# Substitutions in a minibinder against tRNA dimethylallyltransferase

An arginine, projecting from a helix crowded with other arginines, marked the binding site on the target, tRNA dimethylallyltransferase from Actinomycetota. The binder was a miniprotein of 74 residues. All structures and effects on binding described here came from computer prediction, not from laboratory measurement.

Target sequence: MSAPAVVALFGPTGVGKTAVAIELADLLRARGEDPVAVNCDSLQVYAGLERLTGAATAAERARLEHRLLGFVPVTDDFSVGDYMPLAHAEIDAALAAGRLPIVVGGTGLYLRAALADLSLERVPSGSSESELWSPQTRHPTAIFGLTMERAALYERIDARVEAIVAAGAGEEVEAARALGPGRTAAKALGFRELPAGDLDTMKRRSRNYARRQLTWMRKLPAVTWVDVGDRPPGAVAAEIAAAL

Starting binder sequence: SANREGDRRRFDRLAEMVGASPEIIARFDAAIAAKDKYGVLNVIPELIRQVEELEDETPAGDENADETLLDRVF

Computed backbone of the complex, before any changes:
Amino acid sequence: MSAPAVVALFGPTGVGKTAVAIELADLLRARGEDPVAVNCDSLQVYAGLERLTGAATAAERARLEHRLLGFVPVTDDFSVGDYMPLAHAEIDAALAAGRLPIVVGGTGLYLRAALADLSLERVPSGSSESELWSPQTRHPTAIFGLTMERAALYERIDARVEAIVAAGAGEEVEAARALGPGRTAAKALGFRELPAGDLDTMKRRSRNYARRQLTWMRKLPAVTWVDVGDRPPGAVAAEIAAAL
Amino acid sequence: SANREGDRRRFDRLAEMVGASPEIIARFDAAIAAKDKYGVLNVIPELIRQVEELEDETPAGDENADETLLDRVF
Repeated sequence: MSAPAVVALFGPTGVGKTAVAIELADLLRARGEDPVAVNCDSLQVYAGLERLTGAATAAERARLEHRLLGFVPVTDDFSVGDYMPLAHAEIDAALAAGRLPIVVGGTGLYLRAALADLSLERVPSGSSESELWSPQTRHPTAIFGLTMERAALYERIDARVEAIVAAGAGEEVEAARALGPGRTAAKALGFRELPAGDLDTMKRRSRNYARRQLTWMRKLPAVTWVDVGDRPPGAVAAEIAAAL
Repeated sequence: SANREGDRRRFDRLAEMVGASPEIIARFDAAIAAKDKYGVLNVIPELIRQVEELEDETPAGDENADETLLDRVF
């Protein structure tokens, strides 16, 4: 019997990761844990693109504290090399404070970088696979991957694109463009599609992104798959909590 | 050593798929030779992005396939 030090919640865009994380946090608090979310979505790091990227809202963050959300200026380039030491610091600080870090997101490379030390200089010789796919983690970690039937996922993605546009993502992008966006922020889904009025392309790219997130989920070692189905987030969270 | 061989094979598959430029290939080789812990991490995401852009340029019918281009290189 050993409870994990770190929990990871991974899944494609549109699957409902934030809502599940919040419900899971409530259940963990009832057990006496003190959860804190650490973001591993590469698009949600940018300040000023929260609506476009679907970052946790102020109301959601009031229910579960999130670290590494909306903290990078859109004018800055930001990559996994910048992310890794920050994620390690947040996870280690949470553990030192007696908290339970929940790494939440959908960027497979960022997830690996948060959970492991991706350094070729420190990898023991004798491994025949890339450090990227190694099951080793810096701390004992339980990884859950959220999934759902493909057609239902695509329907949610398309609806989500409509919703974020209605919520003001286009105005958000125009403000970011006026600031002179860096190369990495400018690659966010919808960043170039919304000014062009090309919602069909934004939806297609979002669905392809979800497919690639599922590719990462299939390749990541030691992931417990959780089928969301039609269940409310609380039921999904209860399944995850029971496996901890 | 063995881990660098695994990364080399992954890099070769990515580079072949997108037709990586000589500049990117040289950056990867230099990072490996120098044992630059962040240099490999900076090159691999760039190739992954190029695979993603190639996939996004594919006609709509391919977006329904279970297999992505990343499946072919991973």

That arginine, target Arg212, faced acidic residues at the end of the binder's third helix. Each mutant was compared with the reference, meaning the best design up to that point, and its substitutions were carried forward only if it ranked higher.

## 1. Lys35Arg

Binder Lys35 lay in a loop and made no lasting contact with the target. According to the model, Lys35Arg likely had no effect on binding. The arginine found no stable partner either, which probably explained why the two basic residues were interchangeable.

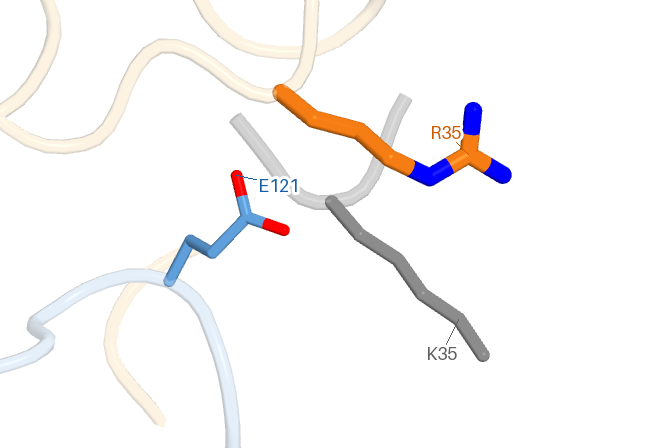
Lys35Arg near target Glu121, with the old side chain in gray, the new one in orange and the target in blue. These views use one predicted model apiece and draw its polar contacts as dashes; only those that persist from model to model count as bonds in the text.

## 2. Ser1Met

Ser1, at the binder's amino terminus, did not engage the target. The Ser1Met mutant was predicted to bind as well as the reference. Methionine also stayed unengaged, so its larger nonpolar surface apparently went unused.

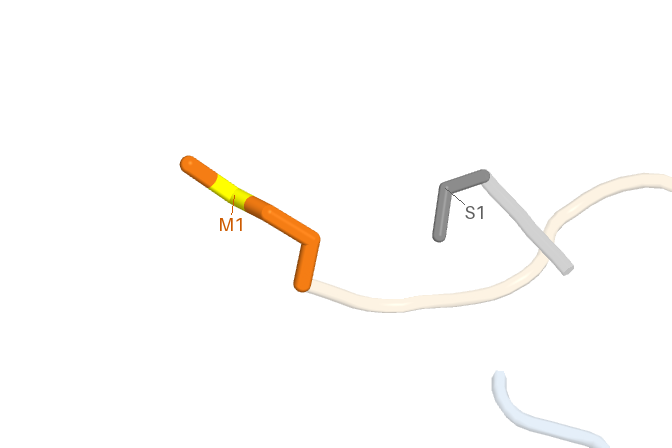
Ser1Met, with the old binder overlaid on the new pose and no target residue near enough to draw.

## 3. Pro45Glu

Pro45, in the binder's third helix, rested against target Val80 and Leu109. With Pro45Glu in place, predicted binding was greatly improved, and this mutant became the reference.

Glutamate kept both contacts, reached target Ser79, and formed hydrogen bonds to Tyr110 and the backbone of Val80. Its methylene groups plausibly stood in for the proline ring, while its carboxylate satisfied polar groups that proline could not. Removing a proline, which lacks a backbone amide hydrogen, may also have steadied the helix.

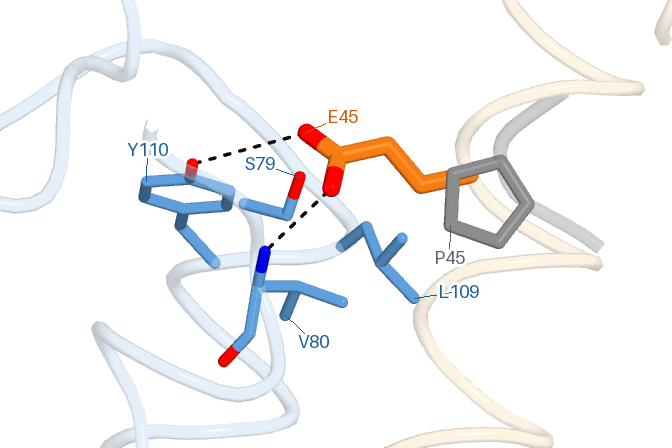
Pro45Glu with target Ser79, Val80, Leu109 and Tyr110.

## 4. Lys35Glu

Lys35Glu reversed the charge of a binder loop residue that still had no regular partner. The change did not alter computed affinity. Glu35 only grazed target Glu121, so the position was probably too peripheral for its charge to matter.

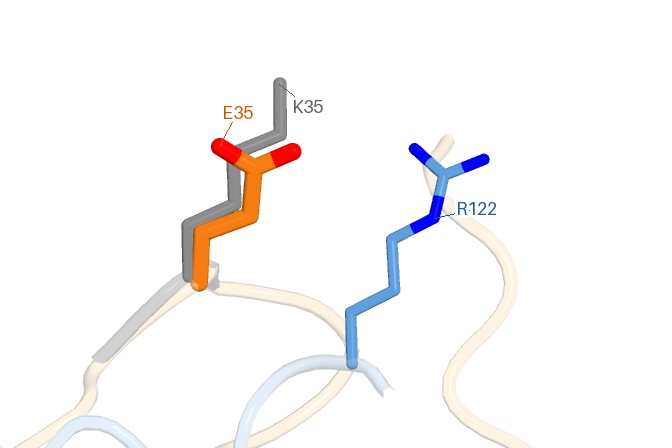
Lys35Glu near target Arg122.

## 5. Glu55Met and Glu63Leu

Glu55, in the binder's third helix, formed a salt bridge with target Arg212. Glu63, in the following loop, paired with target Arg207 and made backbone hydrogen bonds to Arg150, Tyr154 and Arg211. The model indicated that Glu55Met with Glu63Leu likely diminished binding.

Met55 lay against Arg212 and Leu63 against Arg150 and Arg211, but their polar links were gone. The binder shifted, and its Ala65 and Asp66 lost polar contacts too. Nonpolar packing seemed a poor exchange for charge pairing on this basic surface, although neither substitution was tested alone.

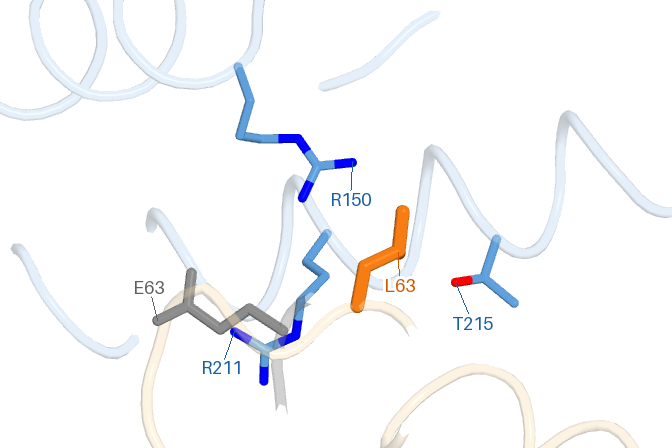
Glu63Leu with target Arg150, Arg211 and Thr215, the old binder overlaid on the new pose.

## 6. Arg49Tyr

Arg49, on the binder's third helix, only brushed target Thr184. In the prediction, the Arg49Tyr mutant was as good a binder as the reference. Tyrosine leaned on target Lys187 and removed a positive charge near a basic patch, but these changes were apparently too minor to count.

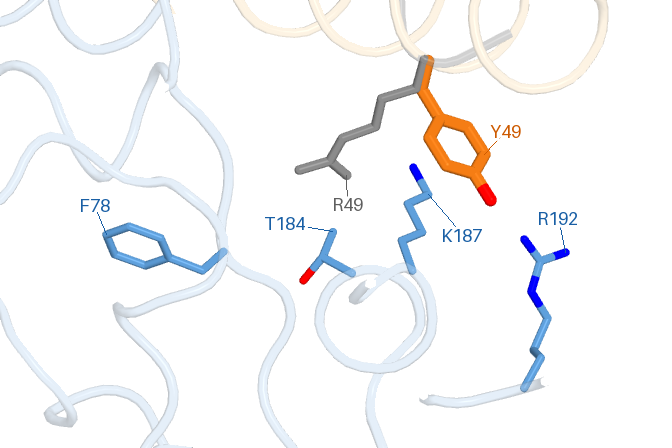
Arg49Tyr with target Phe78, Thr184, Lys187 and Arg192.

## 7. Arg10Lys and Glu52Met

Arg10, in the binder's first helix, touched target Trp133, while Glu52, in the third, lay against target Arg212 and formed a salt bridge with it. With Arg10Lys and Glu52Met made together, modelled binding was essentially untouched.

Lysine preserved the tryptophan contact, and methionine packed against target Tyr209 and Arg212. The lost salt bridge may have been affordable because binder Glu55 and Asp56 still paired with that arginine.

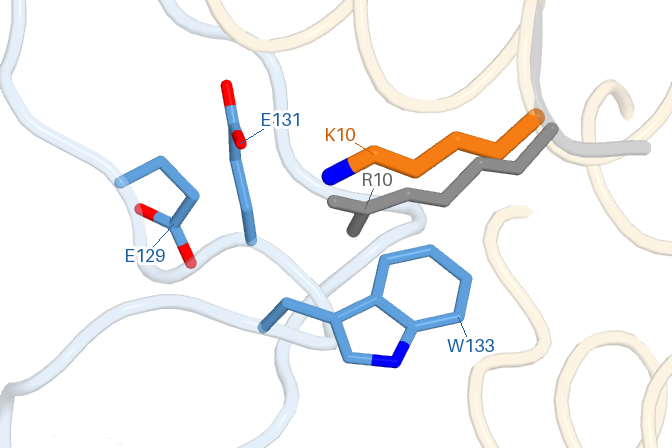
Arg10Lys with target Glu129, Glu131 and Trp133.

## 8. Asn42His

Asn42, in the binder's third helix, hydrogen-bonded to the backbone of target Gly81. The Asn42His substitution decreased predicted affinity. Histidine touched target Ser79 instead, and binder Leu41 gained a contact with target Leu120. The bulkier ring probably could not reproduce the amide's hydrogen bond geometry, and the added packing did not appear to compensate.

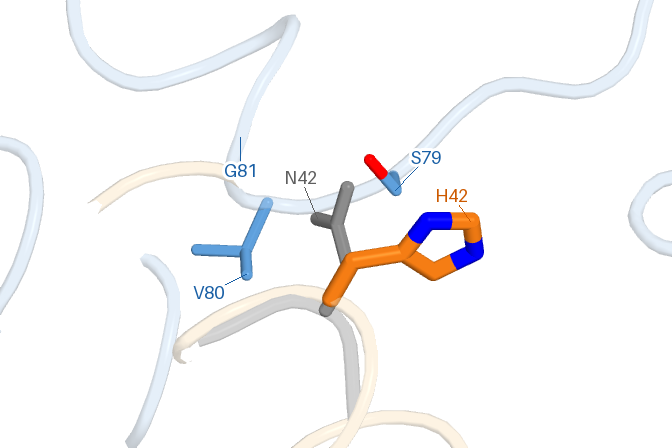
Asn42His with target Ser79, Val80 and Gly81.

## 9. Asp71Leu and Phe74Asp

Asp71, in the binder's fourth helix, made a hydrogen bond to target Thr215 and a salt bridge with Arg218. The binder's terminal Phe74 nestled against target Trp133, Trp216 and Lys219. By the model's account, Asp71Leu with Phe74Asp likely weakened binding.

Leu71 contacted Thr215 and Lys219 without polar bonds, while Asp74 traded aromatic packing for a hydrogen bond to Trp133. Losing the salt bridge, placing a charge against the tryptophans, or both could have been responsible.

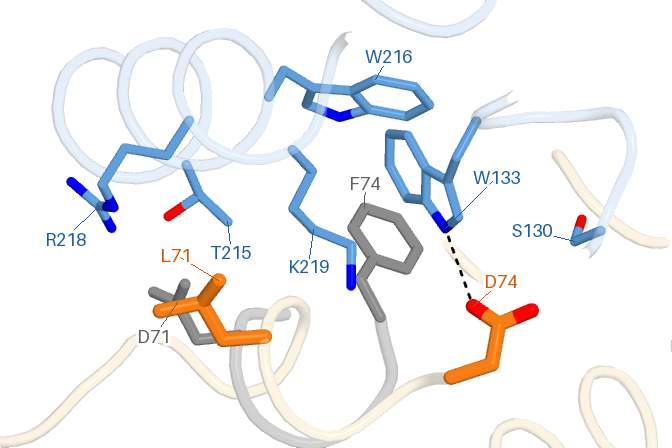
Asp71Leu and Phe74Asp with target Ser130, Trp133, Thr215, Trp216, Arg218 and Lys219.

## 10. Tyr38Thr and Glu45Phe

On the binder's third helix, Tyr38 covered target Gly81, Met84 and Pro85, and Glu45 held its hydrogen bonds to target Val80 and Tyr110. The mutant carrying Tyr38Thr and Glu45Phe was predicted to be a far worse binder than the reference.

Thr38 had no lasting contact, and Phe45 packed against Val80 and Leu109 without hydrogen bonds, much as proline had. The pose moved, and binder Glu55 lost its salt bridge to target Arg212. The result fitted a need for polar bonding at position 45, but the missing tyrosine ring could also have contributed.

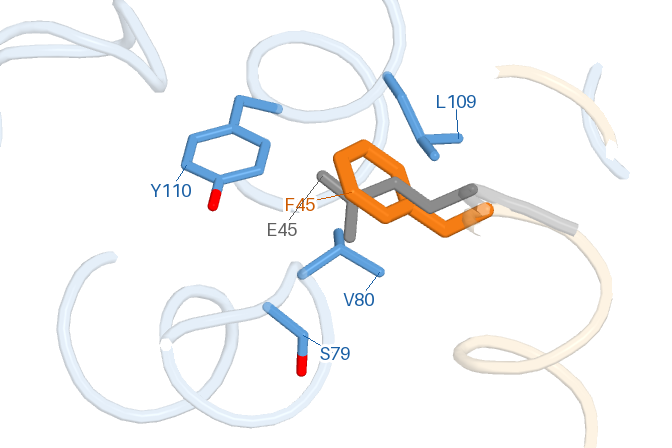
Glu45Phe with target Ser79, Val80, Leu109 and Tyr110.

## 11. Glu53Tyr

Glu53, in the binder's third helix, made only glancing contact with target Lys187. Making Glu53Tyr left expected binding about where it was. The tyrosine did not settle against the target, suggesting that this position offered a ring little to rest on.

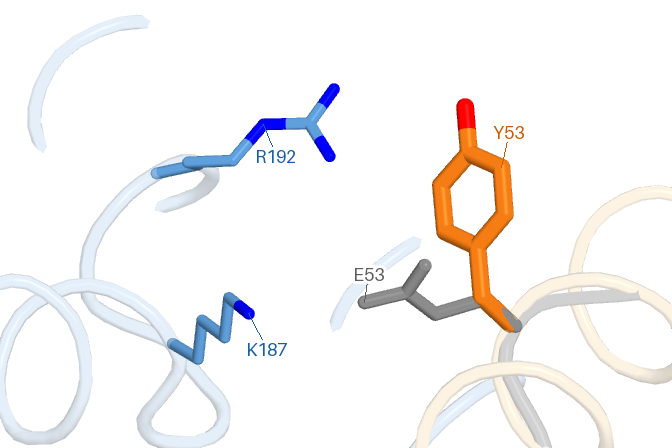
Glu53Tyr with target Lys187 and Arg192.

## 12. Arg49Tyr and Glu55Asp

Binder Arg49 scarcely reached target Thr184, whereas Glu55 paired with target Arg212. Together, Arg49Tyr and Glu55Asp did not alter modelled affinity. Tyr49 again met target Lys187, and Asp55 kept the salt bridge, so a shorter acid seemed sufficient there.

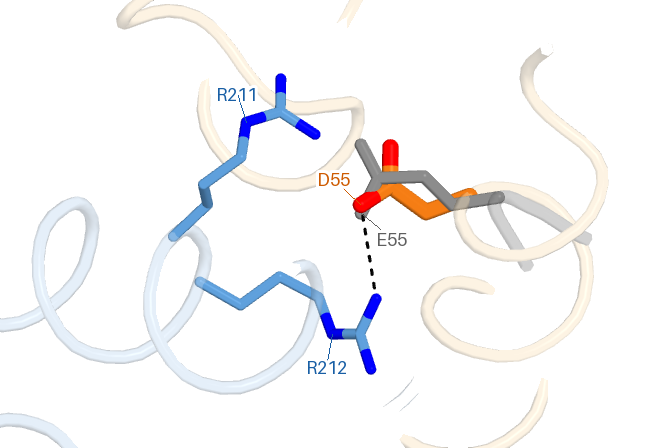
Glu55Asp with target Arg211 and Arg212.

## 13. Glu53Ser

Glu53Ser put a small polar residue in place of the binder glutamate that skimmed target Lys187. Judging from the model, it likely had no effect on binding. Serine made no persistent contact, and with both large and small replacements tolerated, the position probably contributed little.

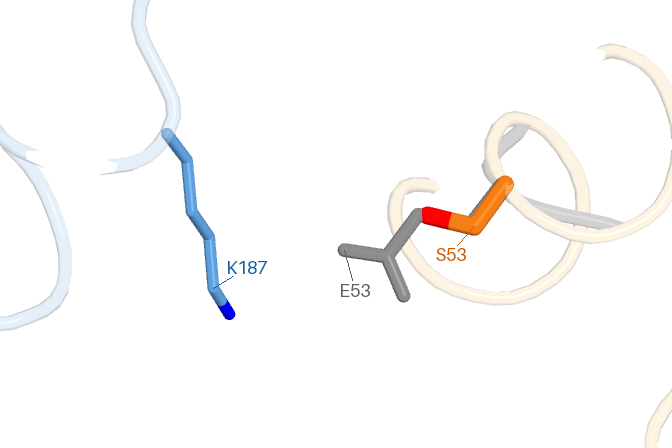
Glu53Ser near target Lys187.

## 14. Asp56Glu

Asp56, ending the binder's third helix, formed salt bridges with target Arg205 and Arg212, a hydrogen bond to Asn208 and a backbone hydrogen bond to Arg204. The Asp56Glu mutant matched the reference in predicted binding. Glutamate retained the bonds to Asn208 and Arg212 but moved its other salt bridge to Arg204. The clustered, flexible arginines presumably accommodated either length of acid.

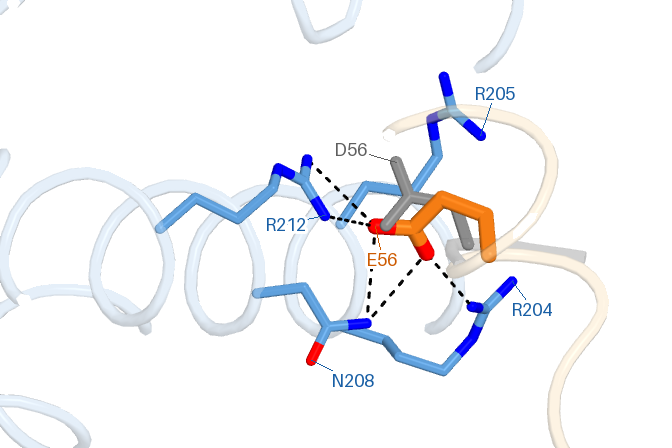
Asp56Glu with target Arg204, Arg205, Asn208 and Arg212.

## 15. Arg49His and Phe74Leu

Binder Arg49 lightly touched target Thr184, and Phe74 sat against target Trp133, Trp216 and Lys219. With Arg49His and Phe74Leu introduced, computed binding remained about the same. Histidine just reached target Lys187, while leucine kept both tryptophan contacts. An aliphatic side chain therefore seemed able to do the ring's work at position 74.

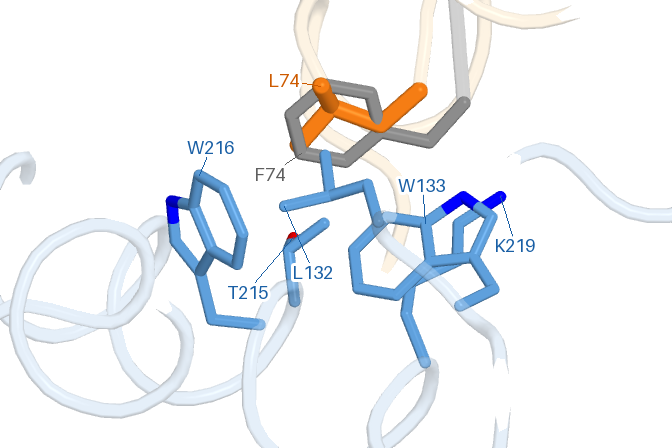
Phe74Leu with target Leu132, Trp133, Thr215, Trp216 and Lys219.

## 16. Arg8Met and Phe28Tyr

Neither Arg8, in a binder loop, nor Phe28, in the second helix, made sustained contact with the target. Together, Arg8Met and Phe28Tyr increased predicted affinity, and this mutant became the reference.

Tyr28 hydrogen-bonded to target Glu129, and binder Ile44 gained packing against target Trp133. The added hydroxyl offered a plausible explanation. Met8 made no stable contact, but an indirect contribution from it could not be excluded.

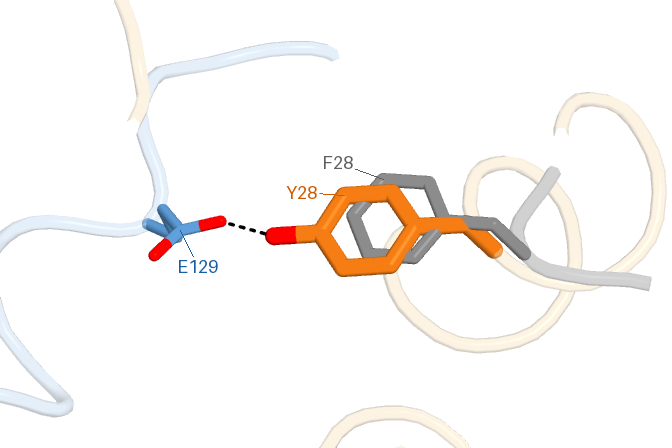
Phe28Tyr with target Glu129.

## The final design and what the target favored

The best design carried Arg8Met, Phe28Tyr and Pro45Glu. It was predicted to bind far better than the start, with a confidently modelled interface.

Final binder sequence: SANREGDMRRFDRLAEMVGASPEIIARYDAAIAAKDKYGVLNVIEELIRQVEELEDETPAGDENADETLLDRVF

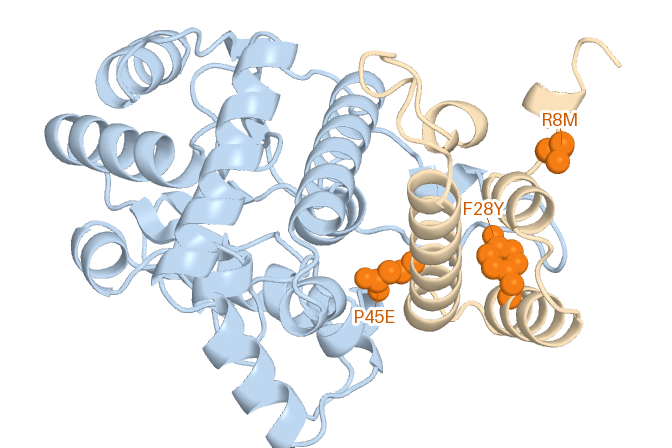
The final complex, with the target in pale blue, the binder in pale orange and the side chains changed by Arg8Met, Phe28Tyr and Pro45Glu as orange spheres.

The predictions favored a third helix that combined packing with hydrogen bonds around target residues 79 to 85 and Tyr110. Glutamate at binder position 45 had the clearest support, and asparagine was preferred to histidine at 42. Tyrosines at 38 and at 28, the latter facing target Glu129, were supported only by paired substitutions.

Along the target's arginine-rich surface, the favored designs kept acids at binder positions 55, 56, 63 and 71, with either acid accepted at 55 and 56. Against the target's tryptophans, position 74 was served by phenylalanine or leucine. Binder positions 1, 10, 35, 49, 52 and 53 tolerated the replacements tried.

The changes to avoid, by these predictions, were trading well-connected polar side chains for nonpolar bulk, and replacing large packing residues with small or charged ones.